# Fitting a minibinder to an exposed nucleotidyltransferase loop

An exposed loop poses a mixed chemical problem: its hydrophobic side chains need cover, its backbone needs hydrogen-bond partners, and the charges around it need compatible neighbours. The loop here belongs to a nucleotidyltransferase from Lachnoclostridium sp. An169. All structures and binding effects below are computed, not measured.

Target sequence: MEDPYGISVRVLNEIRSLAEKYGIGKVILFGSRARGDFKRTSDIDLAVSGGNISAFALAVDEETYTLLKYDVVNLDGSVQEELRESIAREGKLLYEKV

Starting binder: PESAKEQLIEFLNDAAENGEEVSPEELAEMLEEVAEEGDGSDEDIIKLAEVAREYAETGNFEALFFYIKYFLKMIRKGLGFSSFSFSDFARLR

Predicted structure:
């Protein structure tokens, strides 16, 4: 599979490995990369639930093999209804804890 | 138009995404442009030359990639350069 959503397979696997490390329940890609209308410089928008979300957010930003910026939304926290609906509609599941 | 720093970031990220490496010569040229665009402090120029030299000696692009990533974050925070060298980052990767 070529680089889905414009994110390299290596970076996707790093995101998944970090999600496992911090006990994350679910990682959902949303935003322009999930819709398919992203630019090369578009942020990586992740909606995340379960586990140590704060540590996960720091780790993806520091430890993955990309200079792209991450925007991590905590689904366990207060999320605007419009954003929650958008994530449900357009989101692509990257990781779910077994 | 993008700054020299933004061009370096995009160039490094594109290389990483394609599984490619930037040659030491290309890196040195881009770092020189970044140094010229900045305020031109002697410390920044010395650090950039050091990075280019160590990369040319080690050939470890992944360590360079993460060192540059760390370097950019420390500059944005207004922190001085730590004692961490490129060689130290090579051991972490």
């Amino acid at each position: 599979m070529e680089d889905p959503y414009g994110i390299s397979v290596r970076v996707l696997n790093e995101i998944r490995s970090l999600a496992e490390k911090y006990g994350i329940g679910k990682v959902i890609l949303f935003g322009s990369r999930a819709r398919g209308d992203f630019k090369r410089t578009s942020d990586i928008d992740l909606a995340v639930s379960g586990g140590n979300i704060s540590a996960f957010a720091l780790a993806v930003d520091e430890e993955t093999y990309t200079l792209l910026k991450y925007d991590v939304v905590n689904l366990d926290g207060s999320v605007q209804e419009e954003l929650r609906e958008s994530i449900a509609r357009e989101g692509k599941l990257l990781y779910e804890k077994v | 138009p993008e700054s020299a720093k933004e061009q370096l970031i995009e160039f490094l990220n594109d290389a990483a995404e394609n599984g490619e490496e930037v040659s030491p010569e290309e890196l040195a040229e881009m770092l020189e442009e970044v140094a010229e665009e900045g305020d031109g402090s002697d410390e920044d120029i010395i650090k950039l030359a050091e990075v280019a030299r160590e990369y040319a000696e080690t050939g470890n692009f992944e360590a360079l990639f993460f060192y540059i990533k760390y370097f950019l974050k420390m500059i944005r925070k207004g922190l001085g350069f730590s004692s961490f060298s490129f060689s130290d980052f090579a051991r972490l990767r």

The binder's first and fourth helices meet target Y65, T66 and L67, with salt bridges nearby. Each candidate alters the parent sequence, meaning the best binder so far.

## 1. Positions 13 and 17

The substitutions are N to K at position 13 and E to Q at position 17. Binder N13 hydrogen-bonds to target T66 and the L67 backbone, while E17 only grazes the target. Once both are in the sequence, predicted affinity is far lower. No reliable bound arrangement emerges. Lysine may be too long to replace asparagine's bonds, though its effect is not isolated.

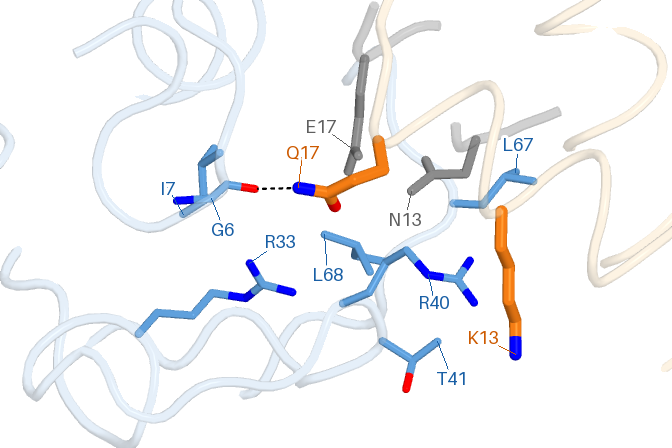
N to K at position 13 and E to Q at position 17 near target G6, R40, L67 and L68, with old side chains gray, new ones orange and target residues blue. Only one of the repeated predictions is pictured each time, with dashes for its possible hydrogen bonds; only those that persist from model to model count as bonds in the text.

## 2. Positions 10 and 93

This candidate takes E to W at position 10 and R to S at position 93. Neither old residue steadily touches the target. The computed verdict is beneficial, and both enter the parent sequence. Binder W10 rests against target R40, T41 and L68 while S93 stays free, so added packing is a plausible cause.

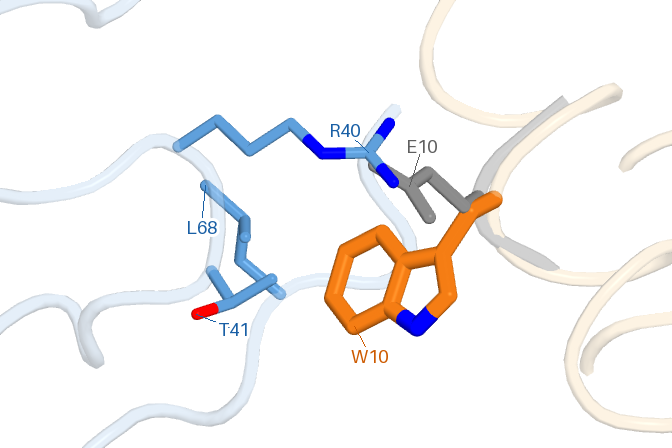
E to W at position 10, beside target R40, T41 and L68.

## 3. Positions 13 and 51

N to D at position 13 alters the partner of target T66 and L67, and V to A at position 51 lies off the interface. The expected effect on affinity is strongly detrimental. Binder D13 keeps the hydrogen bonds, but W10 loses target T41 and L68, and binder E17 sits near the like-charged target D3. These shifts may contribute.

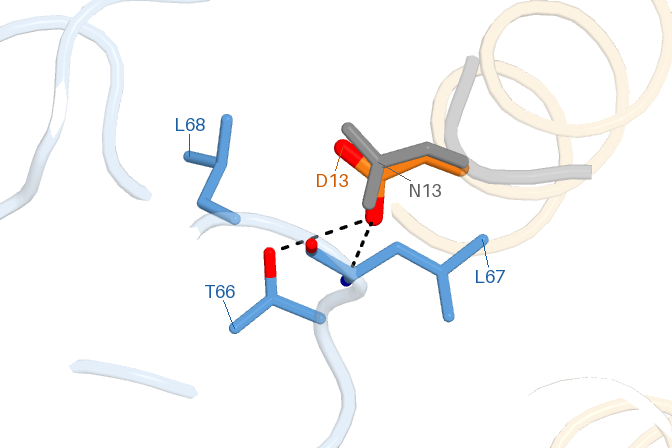
N to D at position 13, beside target T66, L67 and L68.

## 4. Positions 13 and 60

N to D at position 13, the same hydrogen-bonding site, now accompanies N to D at position 60, a loop residue without steady target contact. Against the parent sequence, modelled binding is much weaker. The hydrogen bonds persist, but binder W10 loses target L68, and binder E17 again approaches target D3, possibly causing repulsion.

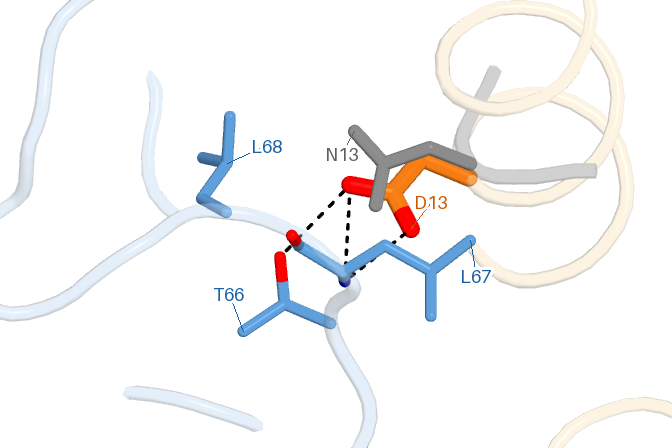
Target T66, L67 and L68 around N to D at position 13.

## 5. Positions 13 and 59

Here N to D at position 13, facing target T66 and L67, joins G to R at position 59, outside the interface. When these enter the parent sequence, predicted binding declines sharply. Binder E17 settles by target D3 and S8, binder W10 loses target T41 and L68, and binder F66 loses target E63. Poorer peripheral packing may be involved.

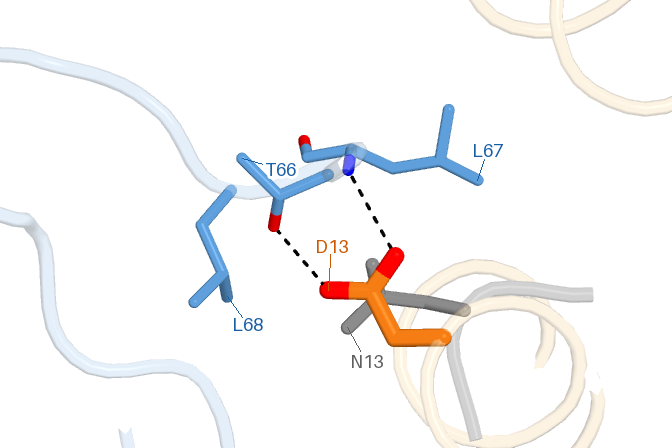
N to D at position 13, facing target T66, L67 and L68.

## 6. Positions 10 and 13

W to E at position 10 replaces the ring lying on target R40, T41 and L68, alongside N to D at position 13. If both are applied, binding is expected to go far down. Binder D13 retains asparagine's bonds, E10 merely brushes target T41, and binder E17 gains a salt bridge to target R40. Aspartate is common to these recent losses, suggesting a cost in this parent sequence that its own contacts do not explain.

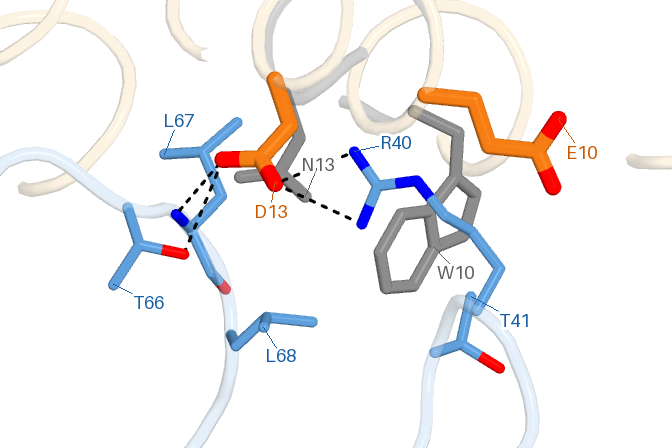
W to E at position 10 and N to D at position 13, with target R40, T41, T66, L67 and L68.

## 7. Positions 10, 16, 47 and 62

The substitutions are W to E at position 10, A to T at position 16, K to E at position 47 and E to D at position 62. Binder W10 covers the patch around target R40, and binder K47 has no steady partner. Binder A16 and E62 touch target Y65, with E62 also pairing with target R10. Once all are in place, predicted affinity is much lower. No dependable complex is modelled, but disturbed packing around target Y65 is one possibility.

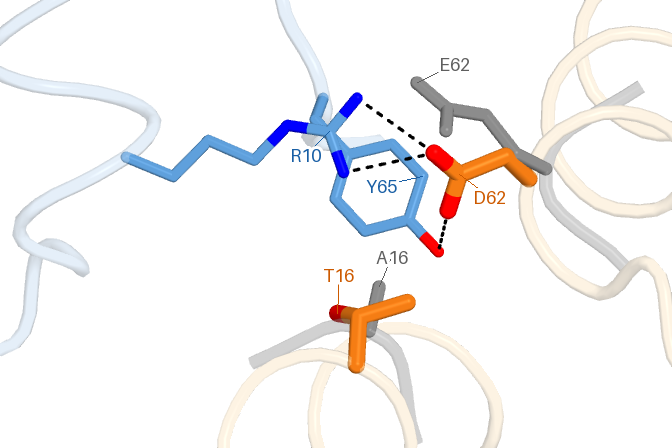
E to D at position 62 and A to T at position 16, near target R10 and Y65.

## 8. Positions 22 and 83

V to P at position 22 and S to G at position 83 alter loop residues that make no lasting target contact. The predicted verdict is detrimental. Neither new residue engages the target, so contacts offer no explanation, although proline and glycine both change backbone flexibility.

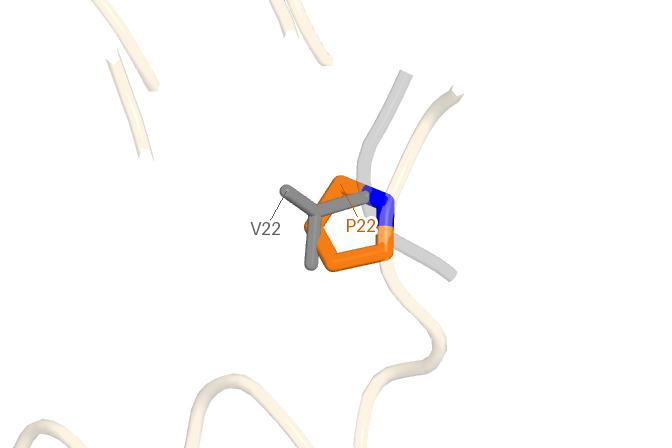
V to P at position 22, with no target residue close enough to draw.

## 9. Positions 13 and 14

This candidate carries N to L at position 13 and D to W at position 14. The old residues bond to the target loop and pair with target R40, respectively. The computed effect on affinity is severely detrimental, and the binder finds no convincing placement. Leucine's side chain cannot hydrogen-bond and tryptophan cannot form a salt bridge, so either loss could matter.

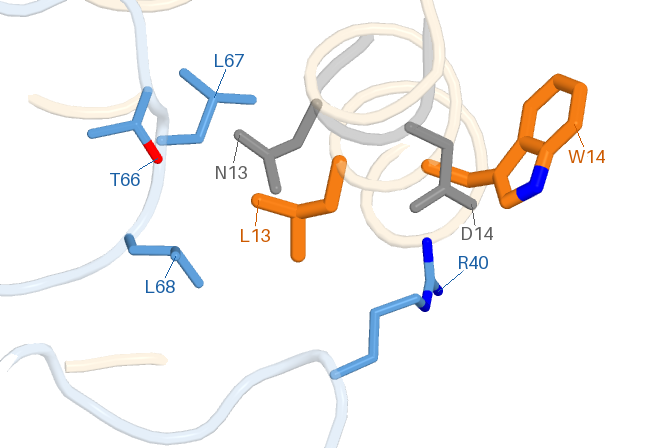
N to L at position 13 and D to W at position 14, near target R40, T66, L67 and L68.

## 10. Positions 14, 62, 65 and 73

D to E at position 14, E to W at position 62 and K to R at position 73 alter the salt-bridge partners of target R40, R10 and D61, respectively. F to I at position 65 replaces a ring spanning target Y65 to L67. Compared with the parent sequence, predicted binding is far weaker. The bound geometry is uncertain, and no single substitution can be blamed.

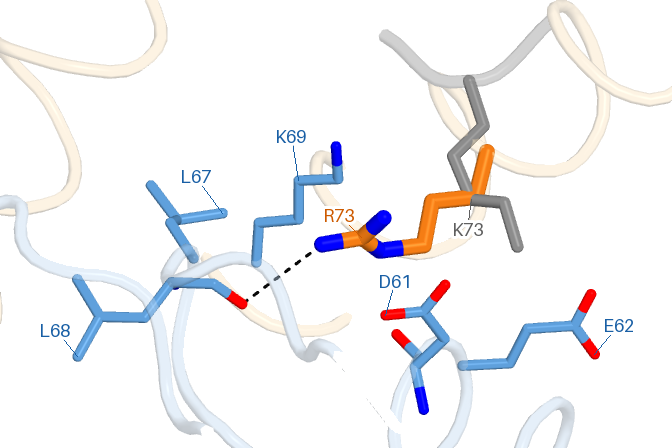
K to R at position 73, near target D61, E62, L67, L68 and K69.

## 11. Positions 13, 22, 40 and 62

The substitutions are N to D at position 13, V to P at position 22, G to L at position 40 and E to V at position 62. Binder N13 bonds to the target loop, binder E62 meets target R10 and Y65, and the others lack steady contacts. When these are introduced, predicted binding improves, and all pass into the parent sequence.

Binder D13 keeps the hydrogen bonds, V62 only skims target Y65, and binder L72 now reaches target L67. Binder E17 lies by target D3 and S8, and binder W10 loses target T41 and L68, so those shifts alone cannot explain the earlier losses. Aspartate's effect apparently depends on the accompanying substitutions.

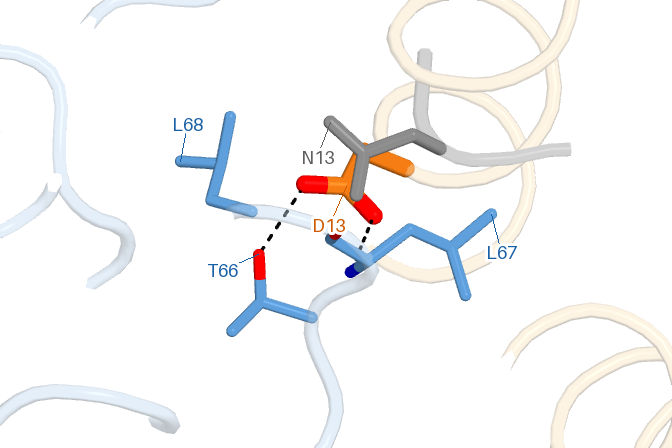
N to D at position 13, alongside target T66, L67 and L68.

## 12. Positions 10 and 71

W to E at position 10 replaces a ring now touching only target R40, and F to L at position 71 lies outside the interface. If both are applied, binding is predicted to go up, and both are kept. Binder E10 still rests on target R40, binder D14 forms a salt bridge with that arginine, and binder R76 hydrogen-bonds to the target L67 backbone. With tryptophan's wider packing already gone, an acid may suit this spot better.

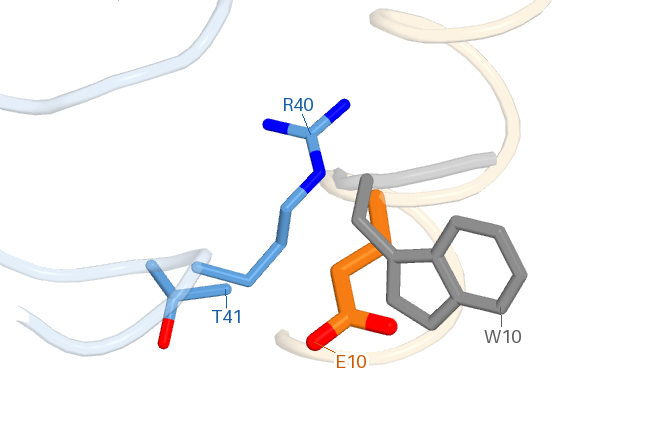
W to E at position 10, beside target R40 and T41.

## 13. Positions 82 and 93

S to A at position 82 and S to R at position 93 replace loop serines with no steady target partner. With both in the sequence, expected affinity is about unchanged, and the parent sequence stays. Binder R93 only brushes target E62, probably too lightly to matter.

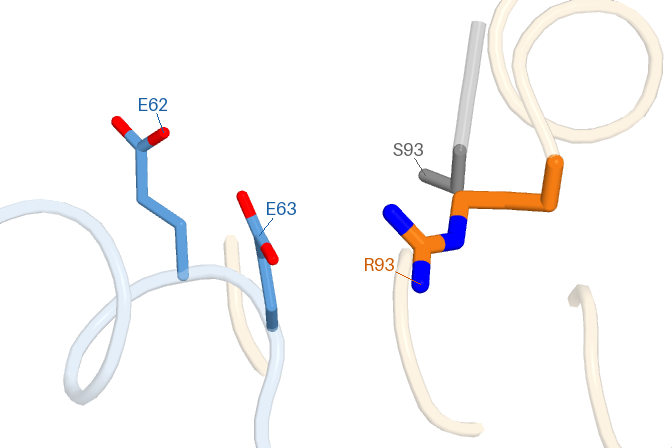
S to R at position 93, near target E62 and E63.

## 14. Positions 8 and 16

L to Q at position 8 changes a residue grazing target L67, and A to T at position 16 changes one against target Y65. The computed verdict is strongly detrimental, with no trustworthy complex. Threonine at position 16 also appears in candidate 7 and may crowd the tyrosine, but glutamine could equally weaken the binder's core.

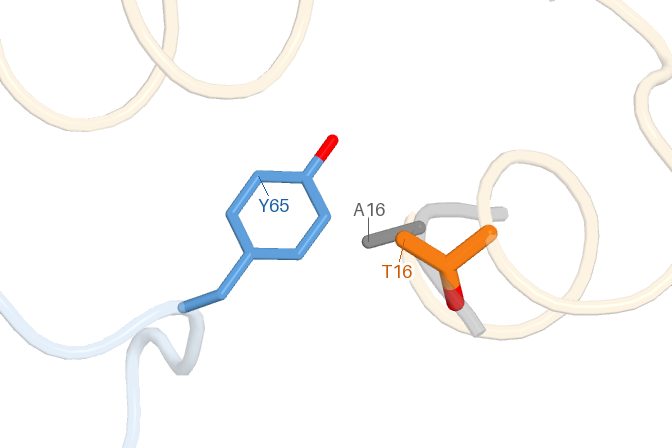
A to T at position 16 beside target Y65, with the variant laid onto the earlier design's pose.

## 15. Positions 6, 17, 65 and 76

This candidate combines E to S at position 6, E to L at position 17, F to T at position 65 and R to W at position 76. In order, the old residues touch target T41, S8, the Y65 to L67 stretch, and L67 with K69. The predicted effect on affinity is heavily detrimental. No clear binding mode remains, perhaps because aromatic cover and a backbone hydrogen bond are disturbed together.

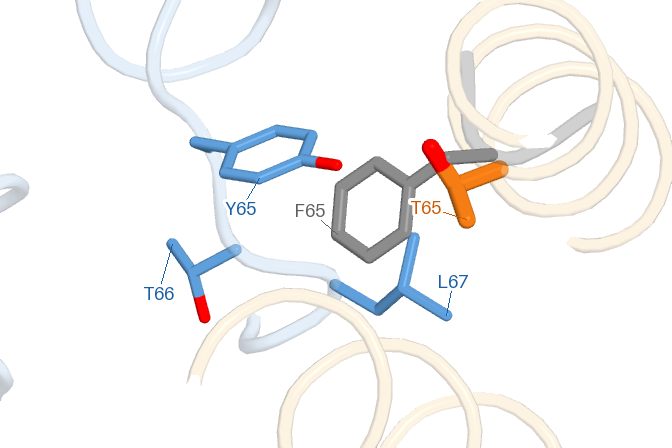
F to T at position 65 by target Y65, T66 and L67, with the variant overlaid on the earlier design's pose.

## 16. Positions 12, 61, 68 and 72

L to Q at position 12 and L to F at position 72 replace leucines lying against target L67. F to H at position 61 and I to V at position 68 alter faint contacts with target Y65 and L67, respectively. Against the parent sequence, modelled binding is far weaker. The placement is unreliable, but disruption of the hydrophobic surroundings of target L67 is a reasonable guess.

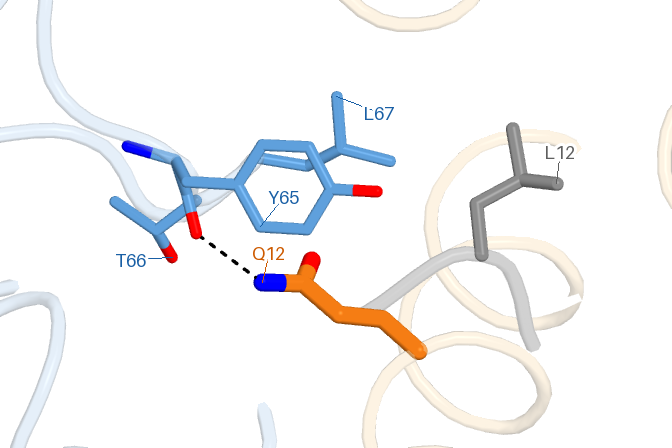
L to Q at position 12, near target Y65, T66 and L67.

## 17. Positions 53 and 88

R to E at position 53 and D to E at position 88 affect residues off the interface. When they are introduced, predicted binding holds roughly steady, and the parent sequence is retained. Neither glutamate engages the target, which probably explains the tolerance.

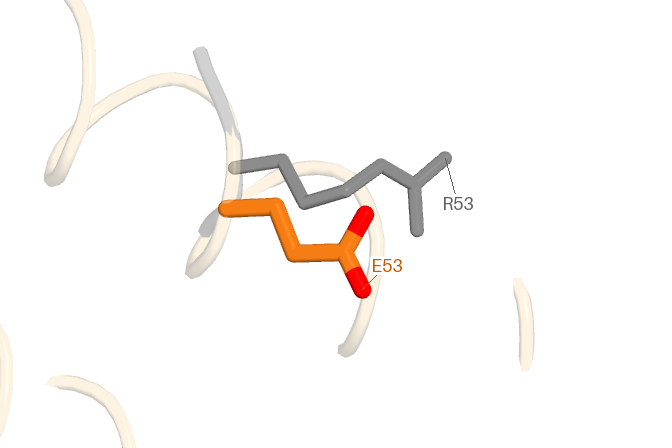
R to E at position 53, with no target residue near enough to show.

## What the predictions favor

The best design is candidate 12, predicted to bind far better than the start. Its net changes are D13, P22, L40, V62, L71 and S93.

Final binder: PESAKEQLIEFLDDAAENGEEPSPEELAEMLEEVAEEGDLSDEDIIKLAEVAREYAETGNFVALFFYIKYLLKMIRKGLGFSSFSFSDFARLS

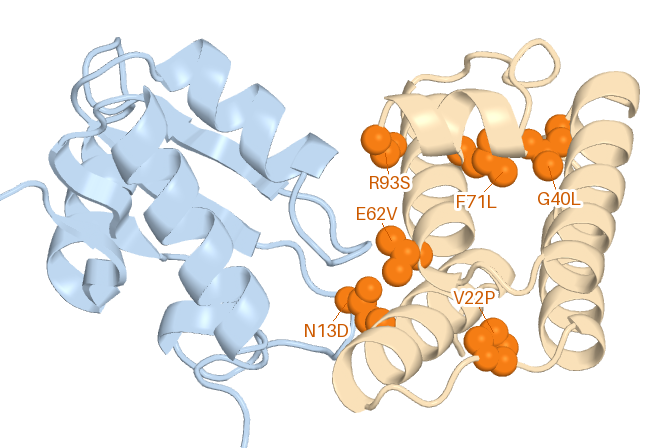
The final complex, with the target pale blue, the binder pale orange and side chains that differ from the start as orange spheres.

The predictions favor hydrophobic cover for target L67, supplied by binder I9, L12, F65 and L72. Target Y65 is met by the binder's small A16 and aromatic F65 and F66. Binder position 13 calls for a short hydrogen-bonding side chain: asparagine, or aspartate in a suitable background. The long donors of binder K69 and R76 satisfy the target backbone, while binder D14 pairs with target R40 and binder K73 with target D61 and E62.

Candidates with lysine or leucine at position 13, threonine at 16, a nonaromatic residue at 65, or glutamine at 8 or 12 are all predicted to bind much more weakly. These choices are best avoided, though each is tested only alongside other substitutions.